# Nanobody variants against a Streptomyces DUF3006 domain-containing protein

The target is a DUF3006 domain-containing protein from Streptomyces.

Target sequence: MSPTLHHEYDVRVLAVRPWGLDVVLPDGAAGQIVNAKDPHWPDGDQEASVATVIRAVVLDDERDPVRLSALADDRAIARSLREGAAG

Starting nanobody, numbered sequentially along the chain: EVQLVESGGGVVQPGGSLRLSCAASGFTFSDYFMYWYRQAAGIERELIASIESGGTTAYVDSVKGRFTISRDNSENTMYLQMNSLRAEDTGLYYCAAEPANPLIRFYMYWGQGTLVTVSS

In silico complex, binder last:
Amino acid sequence: MSPTLHHEYDVRVLAVRPWGLDVVLPDGAAGQIVNAKDPHWPDGDQEASVATVIRAVVLDDERDPVRLSALADDRAIARSLREGAAG
Amino acid sequence: EVQLVESGGGVVQPGGSLRLSCAASGFTFSDYFMYWYRQAAGIERELIASIESGGTTAYVDSVKGRFTISRDNSENTMYLQMNSLRAEDTGLYYCAAEPANPLIRFYMYWGQGTLVTVSS
């Protein structure tokens, strides 16, 4: 099953890249969190997140890898959008 | 059609300065977060500076204090003032843009890049 736009997932961080994080979603799908969507960029220790699980929301489900955000504000906005769409 | 066009790149000596511009069209500029990335040969692009739609900025340590990102929403243009340039700043500099509000699908738009060479 493909990751769903605006849905949150527990993703495992595989690697830190100059542009952000490579992650994997629970179903094995590849994902990316660009640095602008990582609360640890630029001042935090991104390498400390490798092999950990973080909560992230899908912002673009039409790409492979899918793109996500770990920002609390983005997760809150997406939750509101899901609740509005569900009625 | 969305377009991002960088300019201002060139050859400069170490310690010198350059000002890059990114002219944007095809979207409501003030609703977008804007970014500068750089790419040295053989390396993946690195996000080096960001400016939110409301003007909040962030920088990687390697450029902090030397580079200043800014935006002029009335001119639909973002800038990067680069001072105290070093050889390791050599690379292709790209502007990028994304919507501040993810009410629609997140899109990252990219320019074609402008080359900065720091060489004696």

All structures and binding effects here are computed rather than measured, and may be mistaken.

## CDR2 and the middle of CDR3

The first variant carries Ala58Val in the binder's CDR2. The starting design has no reliable placement on the target, so the contacts of Ala58 are unknown. With Ala58Val, predicted association is disfavored relative to the start, which remains the working design. The variant cannot be placed either, leaving no structural explanation.

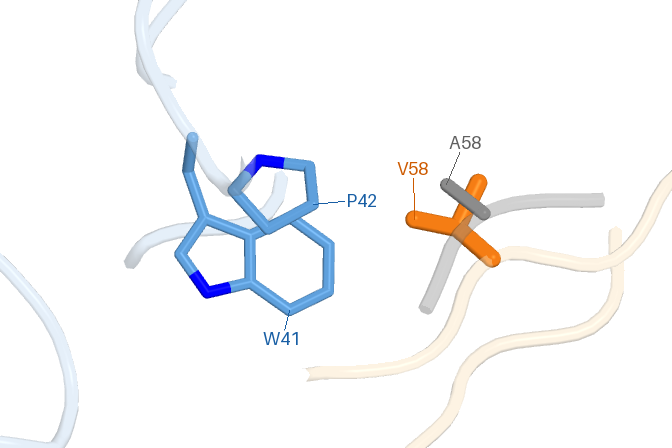
Ala58Val near target Trp41 and Pro42, with the old side chain gray, the new one orange and target residues blue. Each close-up shows one of several predicted models, with close polar atoms joined by dashes; some don't hold up in repeat predictions, and the text doesn't count them.

Phe106Leu replaces a CDR3 aromatic ring, whose partners are likewise unknown, with a smaller aliphatic group. Binding to the target drops, per model. The complex remains unresolved, so the cause is unclear.

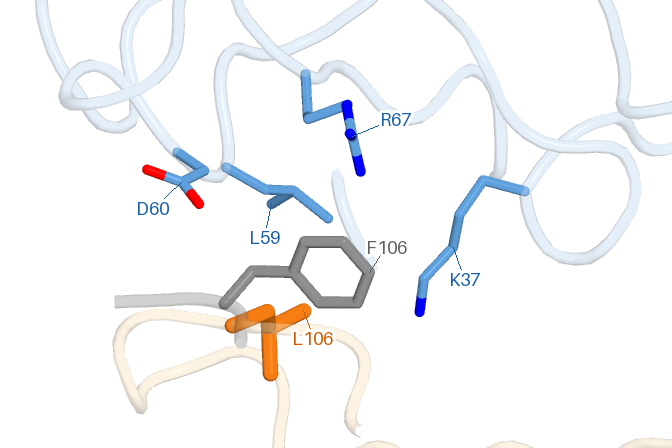
Phe106Leu with target Lys37, Leu59, Asp60 and Arg67.

Ser50Asp puts a negative charge in CDR2, where the serine has no assignable contacts. For predicted binding, the substitution is detrimental. No dependable structure emerges to show why, and Ser50 stays.

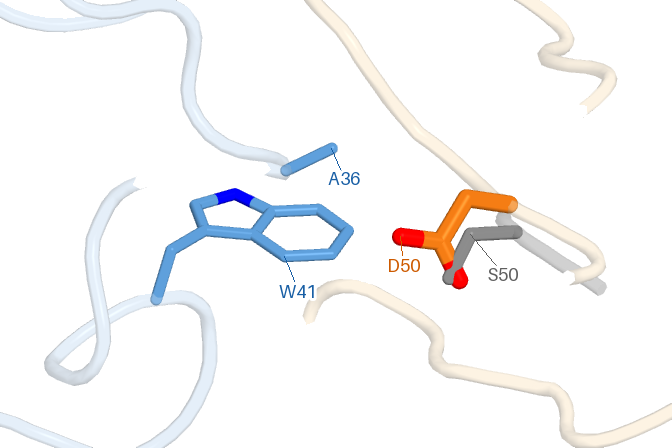
Ser50Asp with target Ala36 and Trp41.

Leu103Ala shortens a hydrophobic CDR3 side chain whose contacts are also undefined. Following this substitution, the complex shows greatly improved predicted binding, and the variant becomes the working design. The binder now has a well-defined position, with Ala103 against Leu81 in a target helix. Leucine may have been too bulky to let the loop settle there.

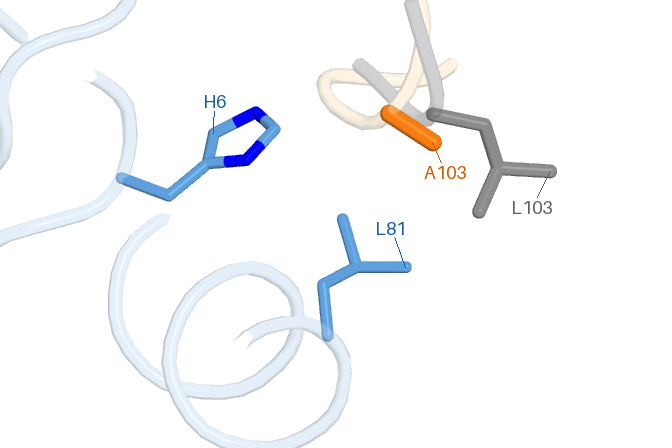
Leu103Ala with target His6 and Leu81.

Arg105Ser removes a CDR3 arginine that lies against target Asp60 and Glu62 and forms salt bridges with target Asp61 and Glu62. For this binder, modelled association is strongly disfavored relative to the working design. The complex is no longer reliably placed, probably because serine has neither the reach nor the charge to engage this acidic stretch.

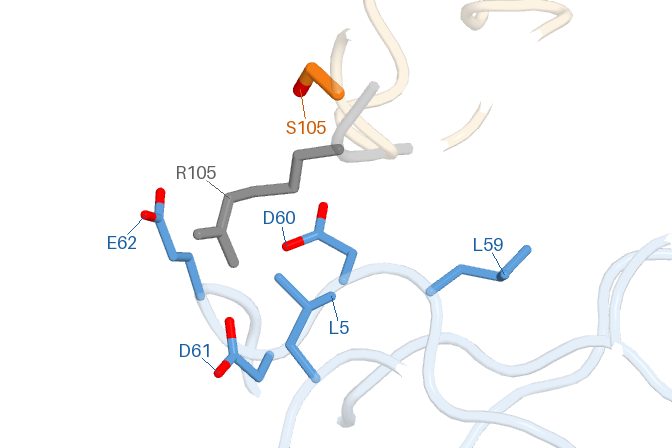
Arg105Ser with target Asp60, Asp61 and Glu62.

Tyr59Phe takes the hydroxyl off a CDR2 residue that only grazes target Pro42. Binding holds about steady, per model, and Tyr59 is retained. Phenylalanine makes the same marginal contact, suggesting that the hydroxyl contributes little.

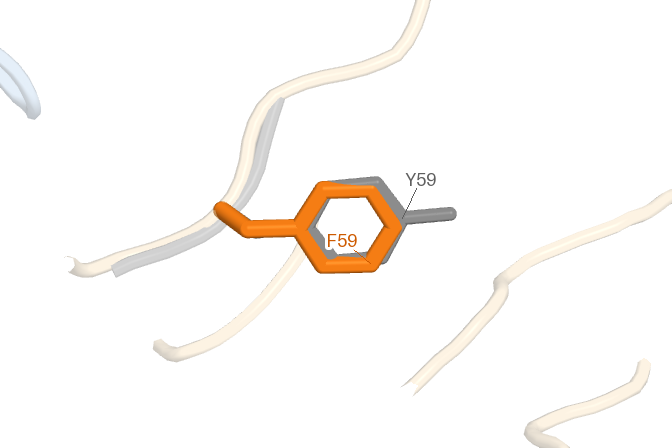
Tyr59Phe, with no target residue near enough to draw.

Pro102Asn changes a CDR3 proline that nestles against target Leu59, Asp74 and Ile77 while its backbone hydrogen-bonds to target His6. For predicted binding, the substitution is highly detrimental. The binder loses its defined placement. Proline likely supplies both a compact nonpolar surface and a constrained backbone, and asparagine offers neither.

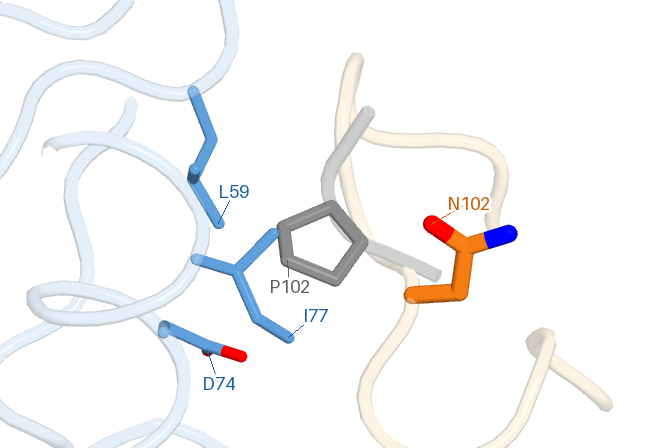
Pro102Asn with target Leu59, Asp74 and Ile77.

Arg105Tyr puts a large neutral ring in place of the arginine that pairs with target Asp61 and Glu62. Following this change, the complex shows severely impaired binding in the prediction. No trustworthy pose results, but taken with the serine variant, this suggests that bulk cannot stand in for positive charge.

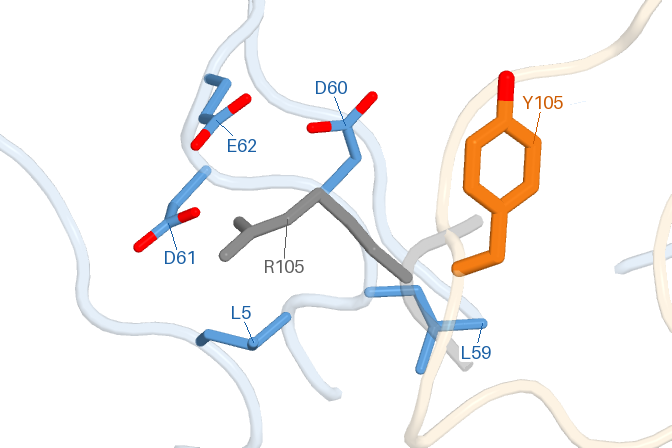
Arg105Tyr laid onto the earlier design's pose, with target Asp60, Asp61 and Glu62.

Ala58Lys lengthens a CDR2 residue that, in the working design, rests against target Trp41 and Pro42. For the binder carrying it, predicted association is favored, and Leu103Ala + Ala58Lys becomes the working design. Lys58 keeps the same partners and forms no salt bridge. Its flexible methylene chain may lie along those rings as short, branched valine could not, although valine was tried in a different background.

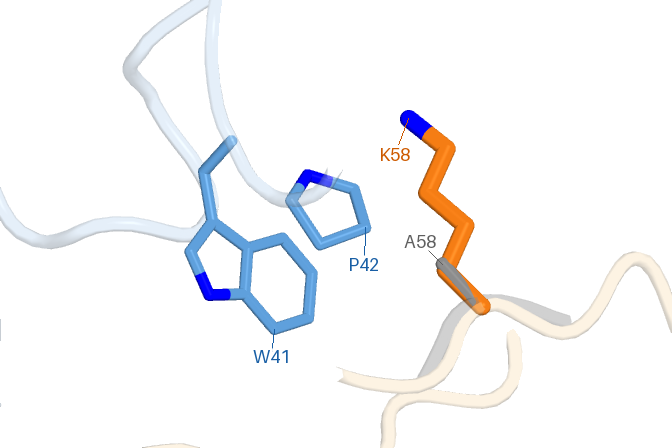
Ala58Lys with target Trp41 and Pro42.

## The C-terminal side of CDR3

Arg105Tyr returns in this new background, where the arginine forms salt bridges with target Asp60, Asp61 and Glu62. Binding drops sharply, per model. This time the tyrosine can be located: it touches target Leu5, Asp60 and Glu62, and hydrogen-bonds to target Asp60 and Asp61 and to the target backbone at Asp61 and Glu62. These neutral interactions apparently do not repay the lost charge pairing.

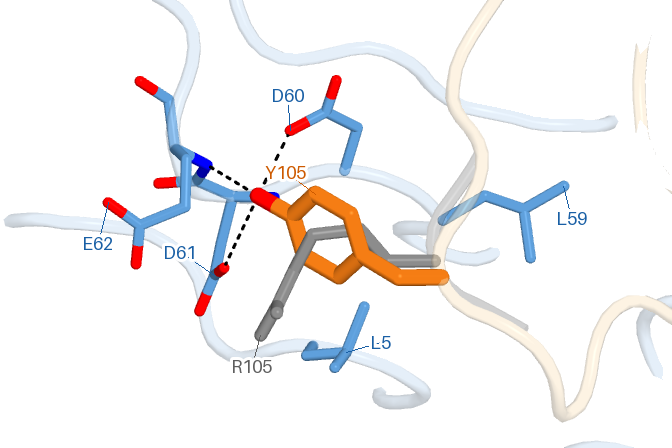
Arg105Tyr with target Leu5, Asp60, Asp61 and Glu62.

Arg105Lys keeps the positive charge facing the same acidic residues but changes the group that carries it. For computed binding, the substitution is detrimental, though less so than tyrosine, and Arg105 stays. Lysine retains only the salt bridge to target Glu62. Arginine's broad guanidinium group probably spans neighboring carboxylates better than an amine does.

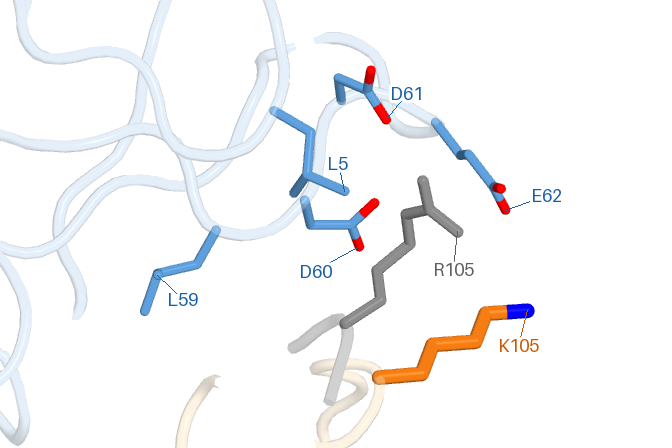
Arg105Lys with target Asp60, Asp61 and Glu62.

Phe106Tyr adds a hydroxyl to a ring that sits against target Val34, Lys37, Leu59 and Arg67, at a position joined to Leu59 by a hydrogen bond between backbones. Following the substitution, the complex shows impaired predicted binding. Tyrosine keeps that bond and the contacts with Lys37 and Leu59, but loses Val34 and Arg67. The hydroxyl may be hard to accommodate without shifting the ring.

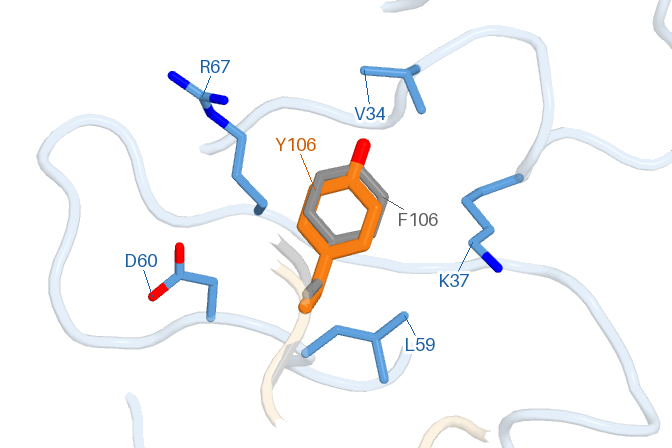
Phe106Tyr with target Val34, Lys37, Leu59 and Arg67.

Met108Glu places an acid late in CDR3, where methionine just brushes target Val34. Modelled association is favored over the working design, so the substitution is carried forward. Glu108 only skims target Val34 and Arg63. Elsewhere, binder Tyr37 now meets target Trp19, and the backbone of binder Phe106 hydrogen-bonds to target Arg63. The gain may reflect an acid near a basic residue, a small adjustment of the whole binder, or both.

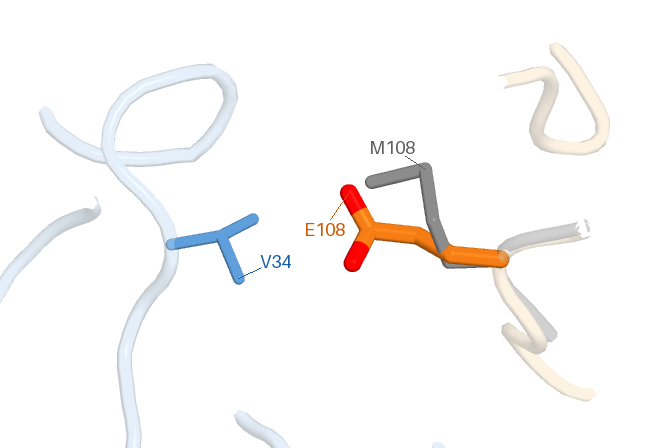
Met108Glu with target Val34.

## CDR1 and its neighboring loops

Phe33Asp replaces a CDR1 ring that has no persistent contact with the target. Binding rises, per model, and Asp33 joins the working design. The aspartate lightly touches target Lys37. Binder Asn101 gains contact with target Ile77, and binder Phe106 with target Asp60, while binder Arg105 gives up its packing against Asp60 and its salt bridges to target Asp60 and Asp61. Trading an unused hydrophobic group for an acid near a lysine plausibly helps, but these mixed changes do not establish a cause.

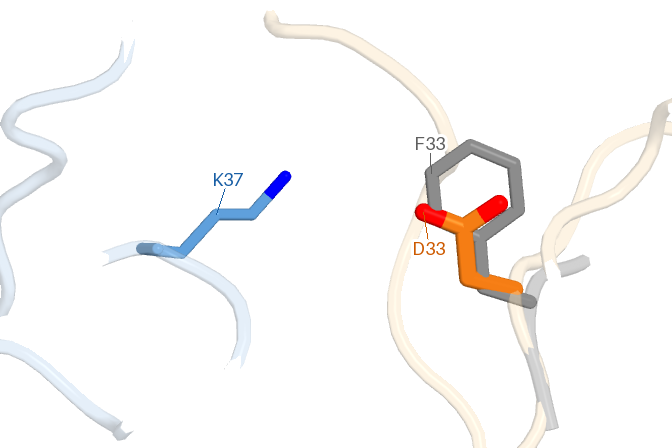
Phe33Asp with target Lys37.

Tyr59Leu removes the aromatic ring from the CDR2 residue at the fringe of target Pro42. For predicted binding, the substitution is essentially neutral, and it is not adopted. Leucine is just as peripheral. As with phenylalanine, the interface seems to ask little of this side chain.

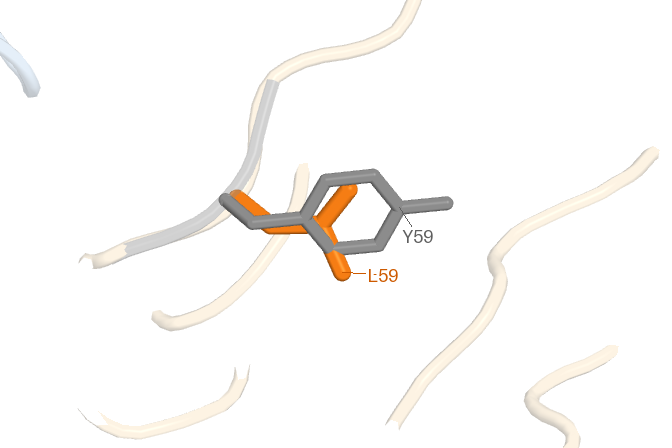
Tyr59Leu, with no target residue near enough to draw.

Phe106Ser strips away the CDR3 ring that now lies against target Leu59, Asp60 and Arg67. Following this change, the complex shows roughly unchanged predicted binding, and Phe106 is kept. Serine still touches target Leu59, and its backbone hydrogen-bonds to the Leu59 backbone and to Arg67. Binder Arg105 gains packing against target Asp60 and Glu62 and a salt bridge to target Asp61, whereas binder Asn101 loses target Ile77 and binder Pro102 loses target Leu59. Backbone bonding and a rearranged loop appear to offset the missing ring.

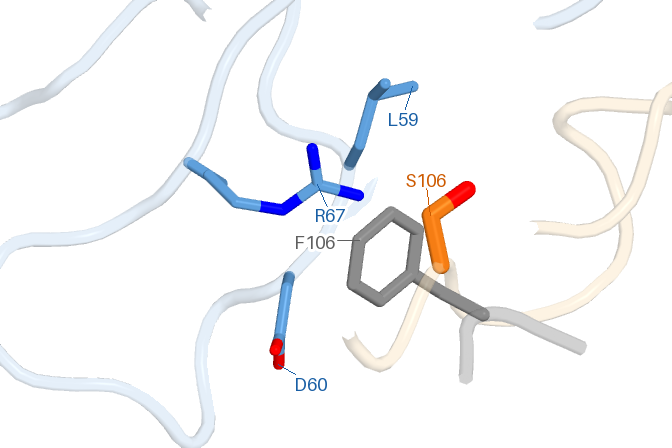
Phe106Ser with target Leu59, Asp60 and Arg67.

Tyr35Thr shortens a CDR1 residue that leans on target Ala36. For this binder, computed association is disfavored relative to the working design. Threonine makes no lasting target contact, presumably because it cannot reach. Salt bridges gained between binder Arg105 and target Glu62, and between binder Glu108 and target Arg63, seem not to compensate.

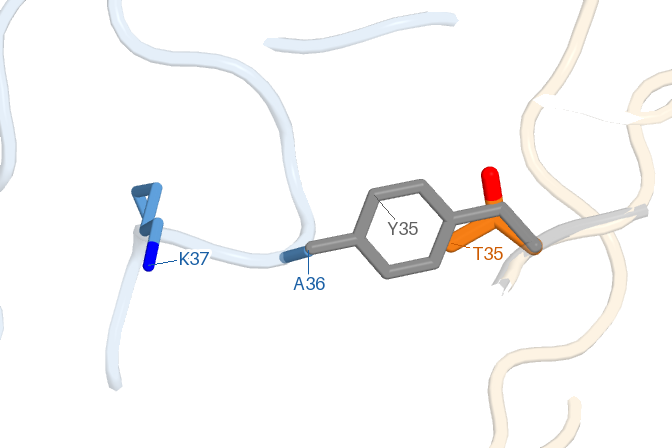
Tyr35Thr with target Ala36 and Lys37.

Phe106Trp enlarges the CDR3 ring that contacts target Leu59, Asp60 and Arg67. Binding falls, per model. Tryptophan keeps Leu59 and Arg67 and exchanges Asp60 for target Val34. Both larger aromatics may fit awkwardly where a small serine lets the loop adjust. Size alone cannot be the rule, since leucine also ranks below phenylalanine in the starting background.

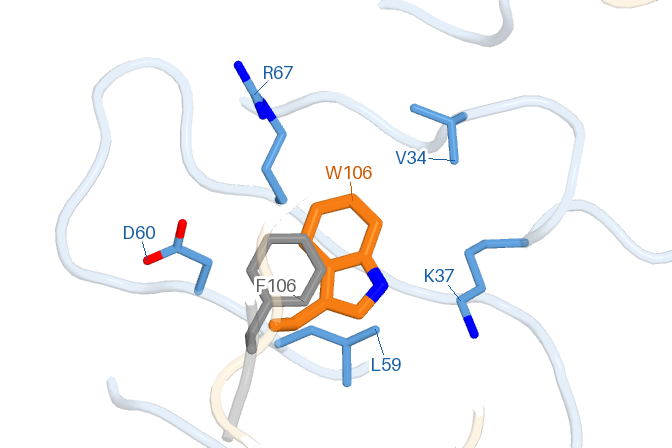
Phe106Trp with target Val34, Leu59, Asp60 and Arg67.

Pro102Arg puts a long cation in place of the CDR3 proline that contacts target Leu59, Asp74 and Ile77 and bonds through its backbone to target His6. For predicted binding, the substitution is detrimental, and Pro102 stays. Arginine keeps the Asp74 and Ile77 contacts and forms a salt bridge with Asp74, but it loses His6 and Leu59 and approaches the like charge of target Lys37. Binder Arg105 gains salt bridges, while binder Tyr37, Asn101 and Phe106 lose packing contacts. Proline's shape probably matters more than the added charge pairing.

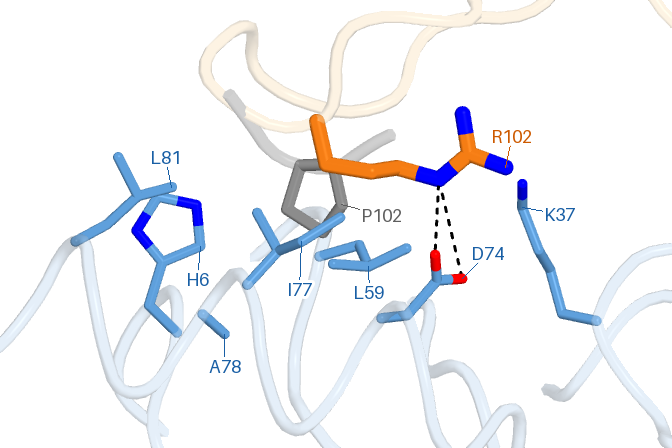
Pro102Arg with target His6, Lys37, Leu59, Asp74 and Ile77.

## The interface as a whole

The top-ranked design is Phe33Asp + Ala58Lys + Leu103Ala + Met108Glu. It has a confidently modelled interface and far better predicted binding than the start.

Final sequence: EVQLVESGGGVVQPGGSLRLSCAASGFTFSDYDMYWYRQAAGIERELIASIESGGTTKYVDSVKGRFTISRDNSENTMYLQMNSLRAEDTGLYYCAAEPANPAIRFYEYWGQGTLVTVSS

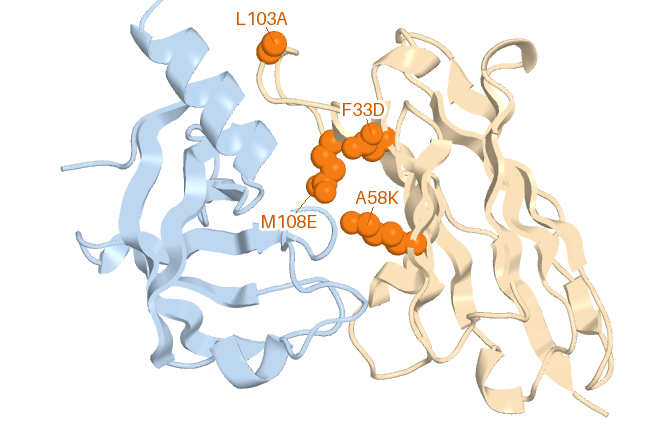
The whole final complex, with the target pale blue, the binder pale orange and side chains that differ from the start as orange spheres.

In this model, the binder's CDR3 meets the target's strands and a helix. Pro102 holds target His6, Leu59, Asp74 and Ile77, with binder Asn101 also against Ile77. Binder Phe106 covers target Leu59, Asp60 and Arg67, and binder Glu108 now forms a salt bridge with Arg67.

The target's loops are met by CDR1, CDR2 and the framework. Binder Ser50, Lys58, Val60 and Leu47 gather around target Trp41, and binder Tyr35 and Leu47 touch target Ala36. Framework residues Tyr37, Glu44, Glu46 and Leu47 engage the target stretch from Arg17 to Trp19. Binder Lys64 pairs with target Asp43, although binder Asp61 brings a like charge close to it. None of these framework positions is varied, so their importance rests on the structure alone.

The predictions most strongly favor a compact CDR3 against the target helix, with proline at binder position 102 and alanine rather than leucine at 103. They also favor arginine at 105 facing the acidic stretch, although those comparisons precede Phe33Asp and Arg105 is not among the final model's steady contacts. Elsewhere on the binder, they prefer lysine at 58, tyrosine's reach at 35, and acids at 33 and 108 near basic target residues. Position 59 is tolerant, and 106 accepts phenylalanine or serine. They disfavor neutral replacements or lysine at 105, asparagine or arginine at 102 and the larger aromatics at 106, as well as valine at 58, aspartate at 50 and leucine at 106, which are judged only in the poorly defined starting complex.